# A minibinder for a Streptomyces DUF2199 protein

The target is a DUF2199 domain-containing protein from Streptomyces.

Target sequence: MPEHRQRIAYGTREADVVSPCGTVVELQWGPLDRLHIQERELVYGAMVWLFFAVDAHIKGRLRLQLEPGKELVFFNWRSPRETIDACRRPIYLDLGQSDQVEGQHLVLKLGRTYPQRGWLRGNGWLYTAESFHNWMAHSIPLTPWLPAQPREEHTAA

Starting minibinder: MKKEVVISNLEKVGDRWISDVTTNDGEKKRYIIEPSPDGKSLIFFNENGEILFEFPLDGDDDYSLDEIGDLVDYFFDYEEVVNR

Backbone model:
């Protein structure tokens, strides 16, 4: 079993992590209906969601469009988690590792999203899981991860 | 200055959609949007007939103006990132 599933499963259904700044991080790998989402957001107030999306990313249902040196990334997610539109607090997706992102374990913060019959499309920002953990545990500000710039070309070539 | 759409017009004309946007710096863009021949995607074209992007879709091809408008907004933001 991947290490990420163990992290996602800890803290069954309650506020599982409270950052030093007081922000609640809700970790969800399984289904959560609209009423539970609304209730938790009302109870916790200052919170963010962290949803499991490793399988979607690894299997290609969630695809990233990356531009070297650009912080804003774009995604297209076939068969998304159905209740994303019920969330009014910031949403982060645990993407796991992939070769598309140089083997890095990444978390995607959702920005602007567009539901489209069987798809969720949008943009957002990538952070390493380490950066997300440091923010969650120590309130260190998140720093966007950037795709590496190409290094094989010379200006004189 | 953040480049933003200040005027957005979208009209269905026959089997295609015509999107005209004006940005806060006065730039004007036109997108022509058509279903792919197999009906499994929507294709964005510029005024010269060049393919700009293709959005895979699931389901029926009866798309509302709101649904098409959301794709225009997505593609506008994407194009601005790619071309900066």
């Amino acid at each position: 079993m991947p290490e990420h599933r163990q992290r996602i499963a800890y803290g069954t259904r309650e506020a599982d992590v409270v950052s030093p700044c007081g922000t609640v991080v809700e970790l969800q790998w399984g289904p959560l209906d609209r009423l539970h989402i609304q209730e938790r957001e009302l109870v916790y107030g200052a919170m963010v969601w962290l949803f499991f999306a490793v399988d979607a990313h690894i299997k290609g249902r969630l695809r990233l469009q990356l531009e070297p040196g650009k912080e804003l990334v774009f995604f297209n997610w076939r068969s998304p988690r159905e209740t994303i539109d019920a969330c009014r607090r910031p949403i982060y997706l645990d993407l796991g590792q992939s070769d598309q992102v140089e083997g890095q374990h990444l978390v995607l913060k959702l920005g602007r999203t567009y539901p489209q019959r069987g798809w969720l499309r949008g943009n957002g920002w990538l952070y390493t899981a380490e950066s997300f953990h440091n923010w969650m545990a120590h309130s260190i500000p998140l720093t966007p991860w950037l795709p590496a710039q190409p290094r094989e070309e010379h200006t004189a070539a | 200055m953040k480049k933003e759409v200040v005027i957005s017009n979208l009209e269905k004309v026959g089997d295609r959609w015509i999107s005209d946007v004006t940005t806060n710096d006065g730039e004007k863009k036109r997108y022509i949007i058509e279903p792919s021949p197999d009906g499994k995607s929507l294709i964005f074209f510029n005024e010269n007939g060049e393919i700009l992007f293709e959005f895979p879709l699931d389901g029926d091809d009866d798309y509302s103006l709101d649904e098409i408008g959301d794709l225009v907004d997505y593609f506008f933001d994407y194009e601005e990132v790619v071309n900066r």

All structures and changes in binding described here are computed, not measured, and reflect how a predictive model rates each variant's interface.

## Step 1: F55W and E67K

This pair is predicted to weaken binding greatly. In the starting design, binder F55 packs against target R121, while binder E67 forms a salt bridge with target R117 and a backbone hydrogen bond with target Q116. The variant cannot be placed reliably. Extra bulk at 55 or a positive charge facing the arginine could be responsible, and the starting design remains the template.

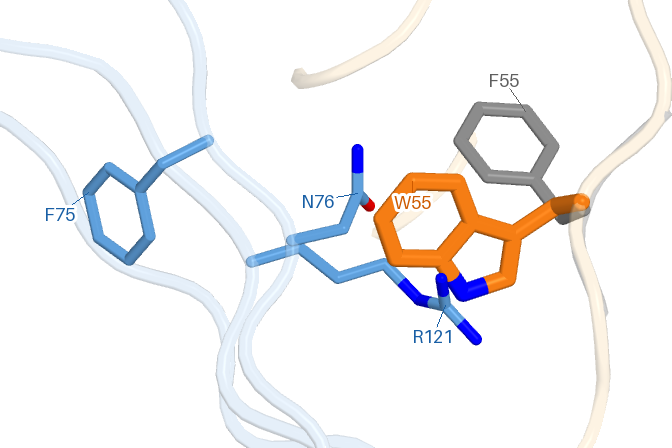
F55W laid onto the earlier pose near target F75, N76 and R121, with the old side chain gray, the new one orange and target residues blue. Here and below, any dashes link polar atoms that lie close in one sampled model; some don't hold up in repeat predictions, and the text doesn't count them.

## Step 2: S41Y

S41Y ranks higher and becomes the template. Neither serine nor tyrosine at this strand position makes steady contact with the target. Elsewhere, binder F53, P56 and D58 gain packing against target Q65, N76 and R78, respectively, which suggests an indirect effect on how the binder sits.

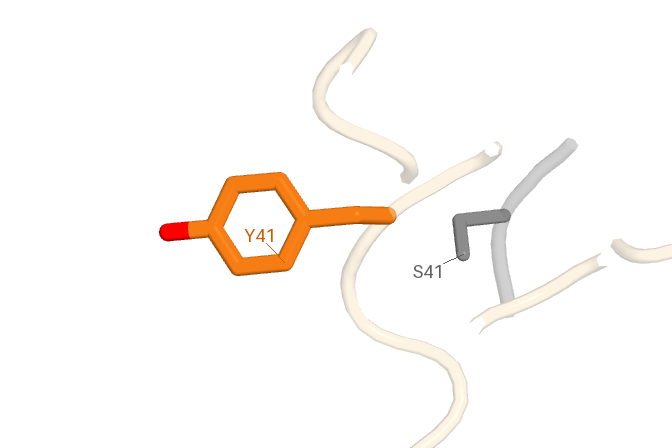
S41Y, with no target residue close enough to be drawn.

## Step 3: Y74F

Y74F is predicted to bind more weakly. Binder Y74, on the helix, packs against target F74, Y114, R121 and G122 and hydrogen-bonds to target N76 and the backbone of target F75. Phenylalanine keeps the packing but lacks the hydroxyl for those bonds. A new hydrogen bond from binder D77 to target Y114 apparently does not compensate, and tyrosine stays.

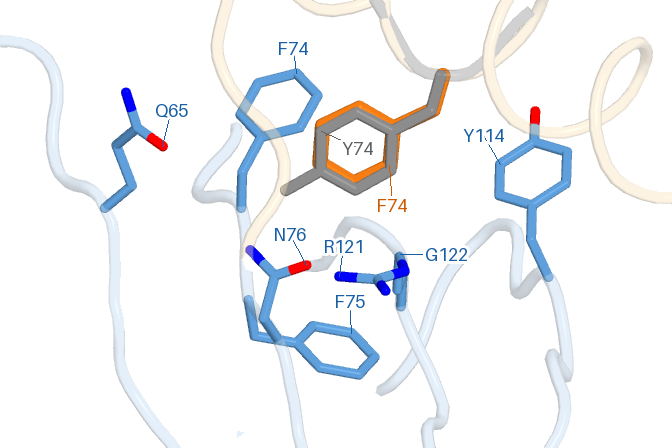
Y74F among target Q65, F74, F75, N76, Y114, R121 and G122.

## Step 4: F53Y

Adding a hydroxyl at strand position 53 is predicted to be beneficial, and F53Y is carried forward. The contacts do not explain why. Phenylalanine packs on target Q65, whereas tyrosine only grazes target Q65 and N76, and binder Y74 loses its bond to the backbone of target F75.

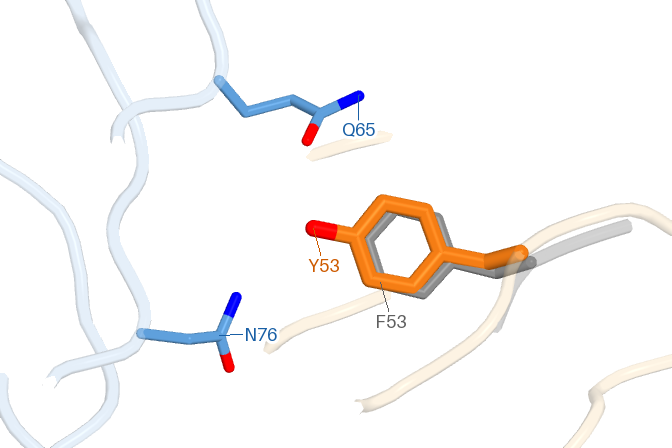
F53Y beside target Q65 and N76.

## Step 5: D62E and L71M

Together these substitutions rank lower and are dropped. Binder loop residue 62 keeps its backbone hydrogen bond to target R117, and helix residue 71 still packs on target Q116. With the contacts unchanged, neither the cause nor the substitution responsible is evident.

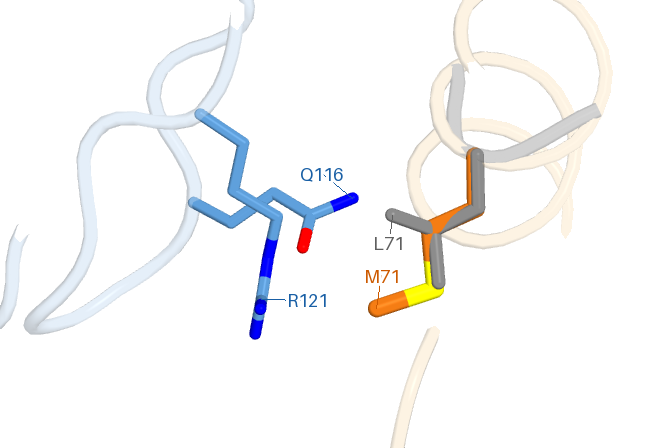
L71M near target Q116 and R121.

## Step 6: D70S and F75A

The double substitution is predicted to stabilize the complex, and both changes enter the template. Binder D70 packs on target Y114, while the smaller serine only brushes target Y114 and P115. Binder position 75 has no steady contact before or after.

The gains lie elsewhere: binder Y53 packs on target Q65 and hydrogen-bonds to target N76, and binder Y63 hydrogen-bonds to target Q116. Smaller side chains may let the helix settle differently, though neither substitution can be credited alone.

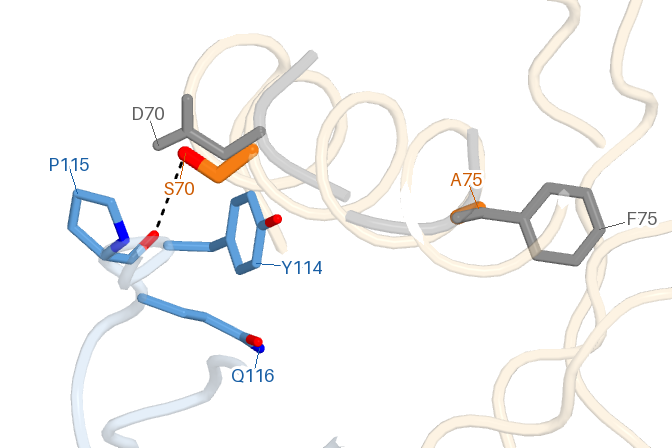
D70S and F75A, with target Y114, P115 and Q116.

## Step 7: E67M and V81K

This variant ranks far lower and is set aside. In the template, binder E67 packs on target Q116 and hydrogen-bonds to the backbone of target R117. Binder V81 packs against target K70, L72 and F74, with a backbone hydrogen bond to that lysine. No dependable pose emerges for the variant. Methionine removes a carboxylate, and lysine brings charge to a largely nonpolar patch beside another lysine, so either could be at fault.

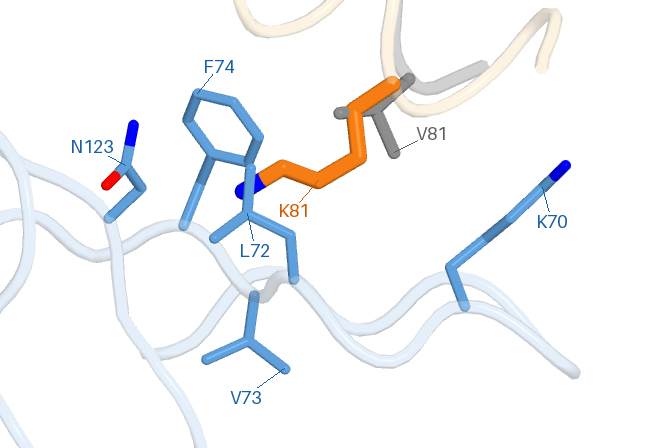
V81K laid onto the earlier pose, near target K70, L72, V73, F74 and N123.

## Step 8: D73L

D73L is predicted to be strongly deleterious, so the template is unchanged. Leucine preserves the binder helix's packing on target Y114 but cannot form the aspartate's salt bridge with target R112. Binder Y63 also loses its hydrogen bond to target Q116. The likely cost is giving up these polar contacts with nothing gained in exchange.

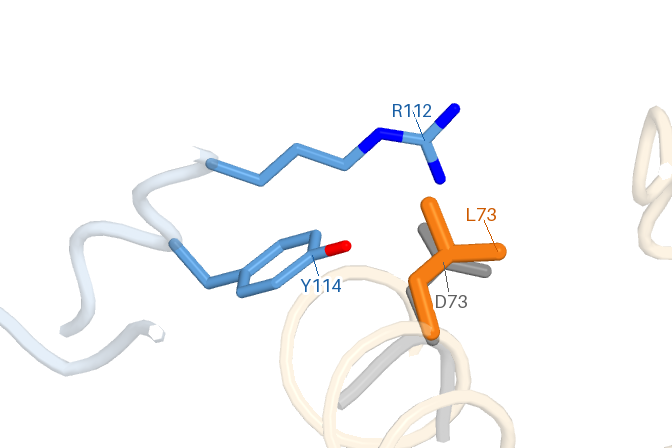
D73L beside target R112 and Y114.

## Step 9: F55Y and E67P

The pair is predicted to destabilize the complex severely and is not kept. Binder Y55 still packs on target R121, and binder P67 on target Q116, but proline loses the glutamate's bond to the backbone of target R117. In the preceding binder loop, D62 and Y63 release target R117 and Q116, although D61 gains a hydrogen bond to target W119. Proline may distort this end of the helix, but the hydroxyl at 55 could also contribute.

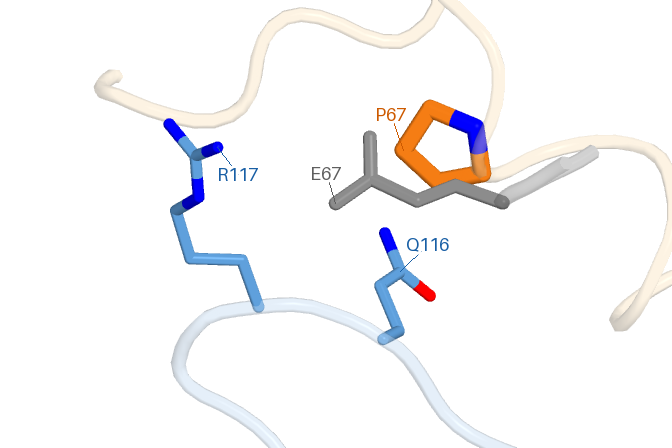
E67P near target Q116 and R117.

## Step 10: Y74L

Y74L ranks far lower, and tyrosine again stays. Leucine touches the same target residues, F74, Y114, R121 and G122, but makes no hydrogen bond to target N76. Binder D62, Y63 and E67 also lose their hydrogen bonds to target Q116 and R117. Since phenylalanine costs less, both the flat ring and its hydroxyl appear to matter.

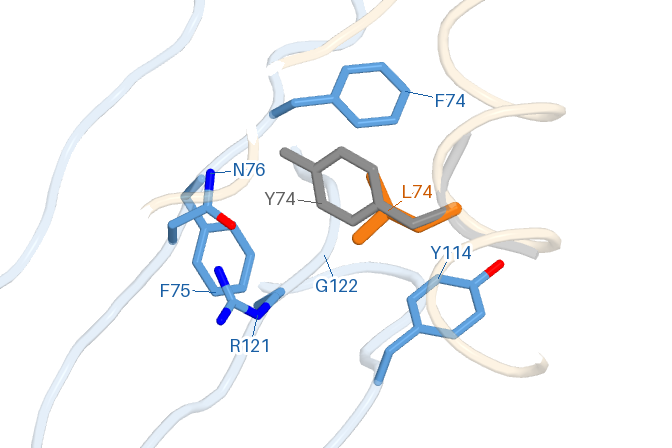
Y74L among target F74, F75, N76, Y114, R121 and G122.

## Step 11: L71I

L71I is predicted to bind much more weakly and is discarded. Both isomers pack on target Q116, but the surroundings shift. Binder S70 gains contact with target Q116, and binder Y74 bonds to target Q65. Meanwhile binder Y53 loses target Q65 and N76, and binder F55 loses target R121. Isoleucine branches closer to the backbone, which may alter how the helix and neighboring strand meet the target.

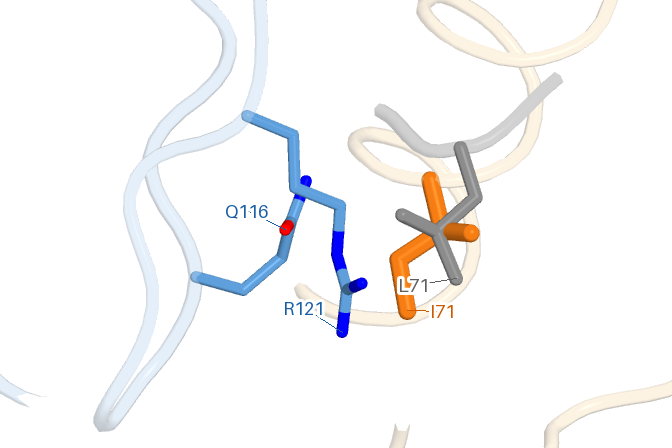
L71I near target Q116 and R121.

## Step 12: Y63M and E67D

These substitutions are predicted to strengthen binding, and the variant becomes the template. Binder residues 63 and 67 both keep their packing on target Q116, yet each gives up a hydrogen bond, 63 to target Q116 and 67 to the backbone of target R117. The contacts therefore do not account for the gain. Aspartate does preserve the negative charge near that arginine.

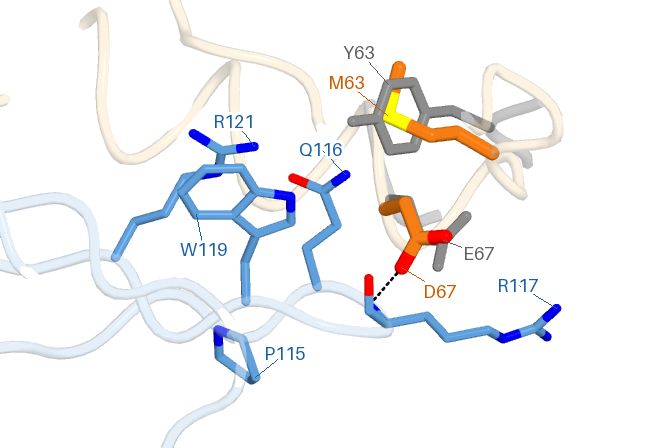
E67D and Y63M, with target P115, Q116, R117, W119 and R121.

## Step 13: K2L and R84N

Changing both ends of the binder is predicted to be neutral, and the template stands. Binder K2 has no steady contact, whereas leucine packs on target L72 and R112. Target R112 also gains a hydrogen bond with the backbone of binder K3 and a salt bridge with binder E4, but loses its salt bridge with binder D73. These exchanges may cancel out. Binder residue 84 keeps its backbone bond to target K70.

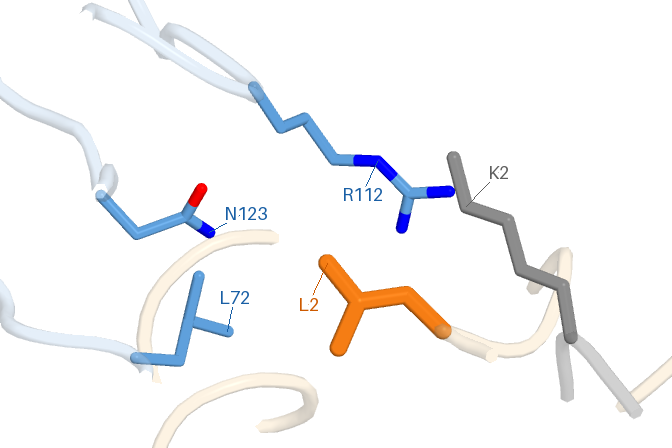
K2L near target L72, R112 and N123.

## Step 14: Y53K, L57A and R84A

The triple substitution ranks lower and is not retained. Binder K53 still packs on target Q65 but trades the hydrogen bond to target N76 for a salt bridge with target E67. Binder residue 57 remains marginal to the interface, and 84 keeps its backbone bond.

Binder E54 and F55 now reach target Q65, and binder D60 pairs with target R117. However, binder F55, S70 and D73 lose their contacts with target R121, Y114 and R112, respectively. The new salt bridges seem not to repay these losses.

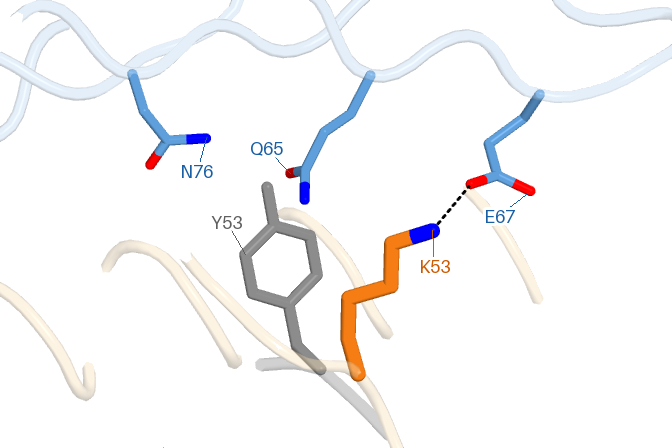
Y53K near target Q65, E67 and N76.

## Step 15: K2L, P56E and D73L

This combination is predicted to bind more tightly, and all three substitutions enter the template. Binder L2 packs on target L72 and R112, and the backbones of binder L2 and K3 hydrogen-bond to that arginine. Binder L73 keeps the packing on target Y114 without the salt bridge. Binder E56 retains the proline's packing on target W119 and backbone bond to target R121, but not its contact with target N76.

Binder L71 gains packing on target Q116, and binder D77 a hydrogen bond to target N123. Losses include binder Y53's packing on target Q65, binder D58's salt bridge with target R78 and binder Y74's bond to the backbone of target F75.

D73L alone is strongly deleterious in the step 8 prediction, so context matters. The binder's N-terminus may now make up for the lost partner of target R112, although the share of P56E is unknown.

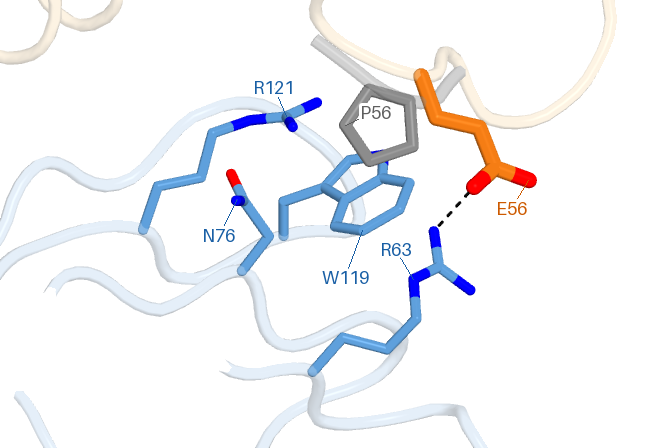
P56E near target R63, N76, W119 and R121.

## Step 16: F55D

F55D is predicted to weaken binding sharply, and phenylalanine is retained. Aspartate replaces the packing on target R121 with a salt bridge. Binder Y74 gains a bond to target Q65, but binder Y53 and E56 lose theirs to target N76 and R121. An arginine's broad surface can pack well against an aromatic ring, and here that fit appears to be worth more than an opposite charge.

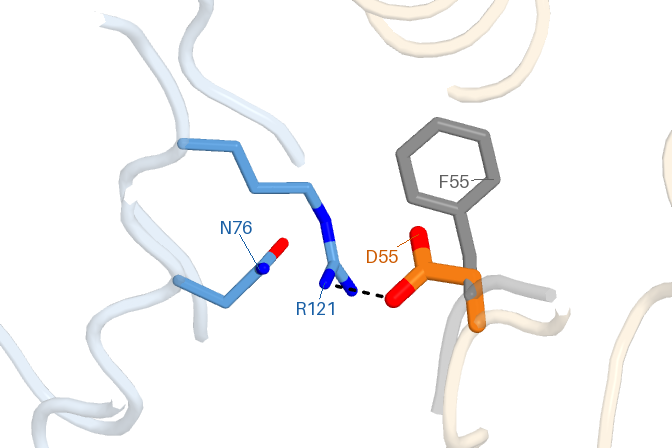
F55D beside target N76 and R121.

## Step 17: F55M, M63F and Y74H

The variant ranks far lower and is not adopted. Binder M55 still packs on target R121, but binder F63 loses the methionine's contact with target Q116. Binder H74 keeps the tyrosine's packing partners without bonding to target N76. Binder S70 gains packing on target Q116, while binder E56 leaves target W119. The missing N76 bond echoes the other replacements of Y74, but any of the three substitutions could contribute.

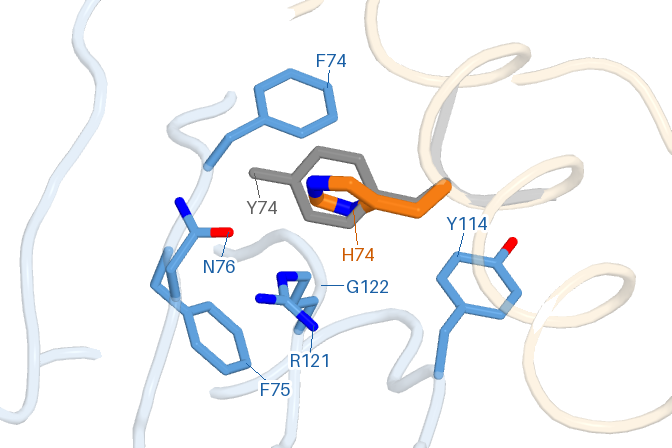
Y74H among target F74, F75, N76, Y114, R121 and G122.

## The resulting design

The best design is the template from step 15, carrying K2L, S41Y, F53Y, P56E, Y63M, E67D, D70S, D73L and F75A. It ranks far higher than the start, and its interface is predicted with confidence.

Final sequence: MLKEVVISNLEKVGDRWISDVTTNDGEKKRYIIEPSPDGKYLIFFNENGEILYEFELDGDDDMSLDDIGSLVLYAFDYEEVVNR

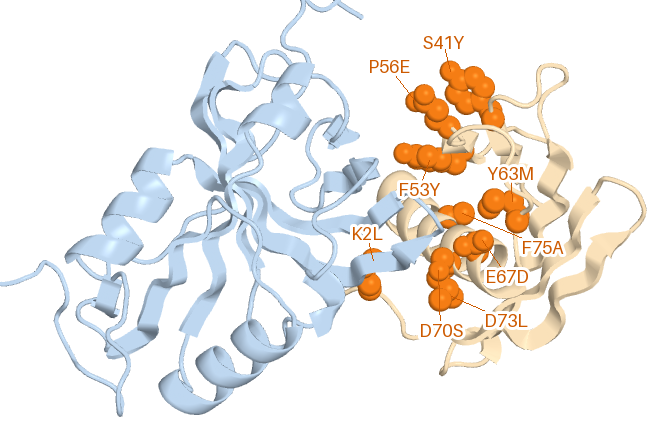
The final complex, with the target pale blue, the binder pale orange and side chains that differ from the start as orange spheres.

## What the target wants from a binder

The predictions favor a helix and an adjacent strand laid against the target's strands. At the center, binder Y74 supplies a ring for target F74, Y114, R121 and G122 and a hydroxyl for target N76. Leucine at binder 71 packs on target Q116 and R121. On the binder strand, F55 covers target R121, the backbone of residue 56 bonds to it, and Y53 offers another hydroxyl to target N76.

Around this center, the favored design places methionine at binder 63 and an acid at 67 by target Q116 and R117, with a small serine at 70 by target Y114 and P115. Binder V81 provides a compact nonpolar contact for target L72 and F74. Target R112 is held by binder D77 and the N-terminal backbone, with leucine at binder 2 alongside. Several of these preferences rest on combined substitutions and are less certain.

The predictions argue against replacing binder Y74, putting isoleucine at 71, exchanging the ring at 55 for an acid, or removing D73 without another partner for target R112. Every variant that loses the acid at binder 67 or changes F55 also ranks far lower, though mostly alongside other substitutions. At this site, a new salt bridge appears to be a poor trade for well-fitted packing and the hydrogen bonds around it.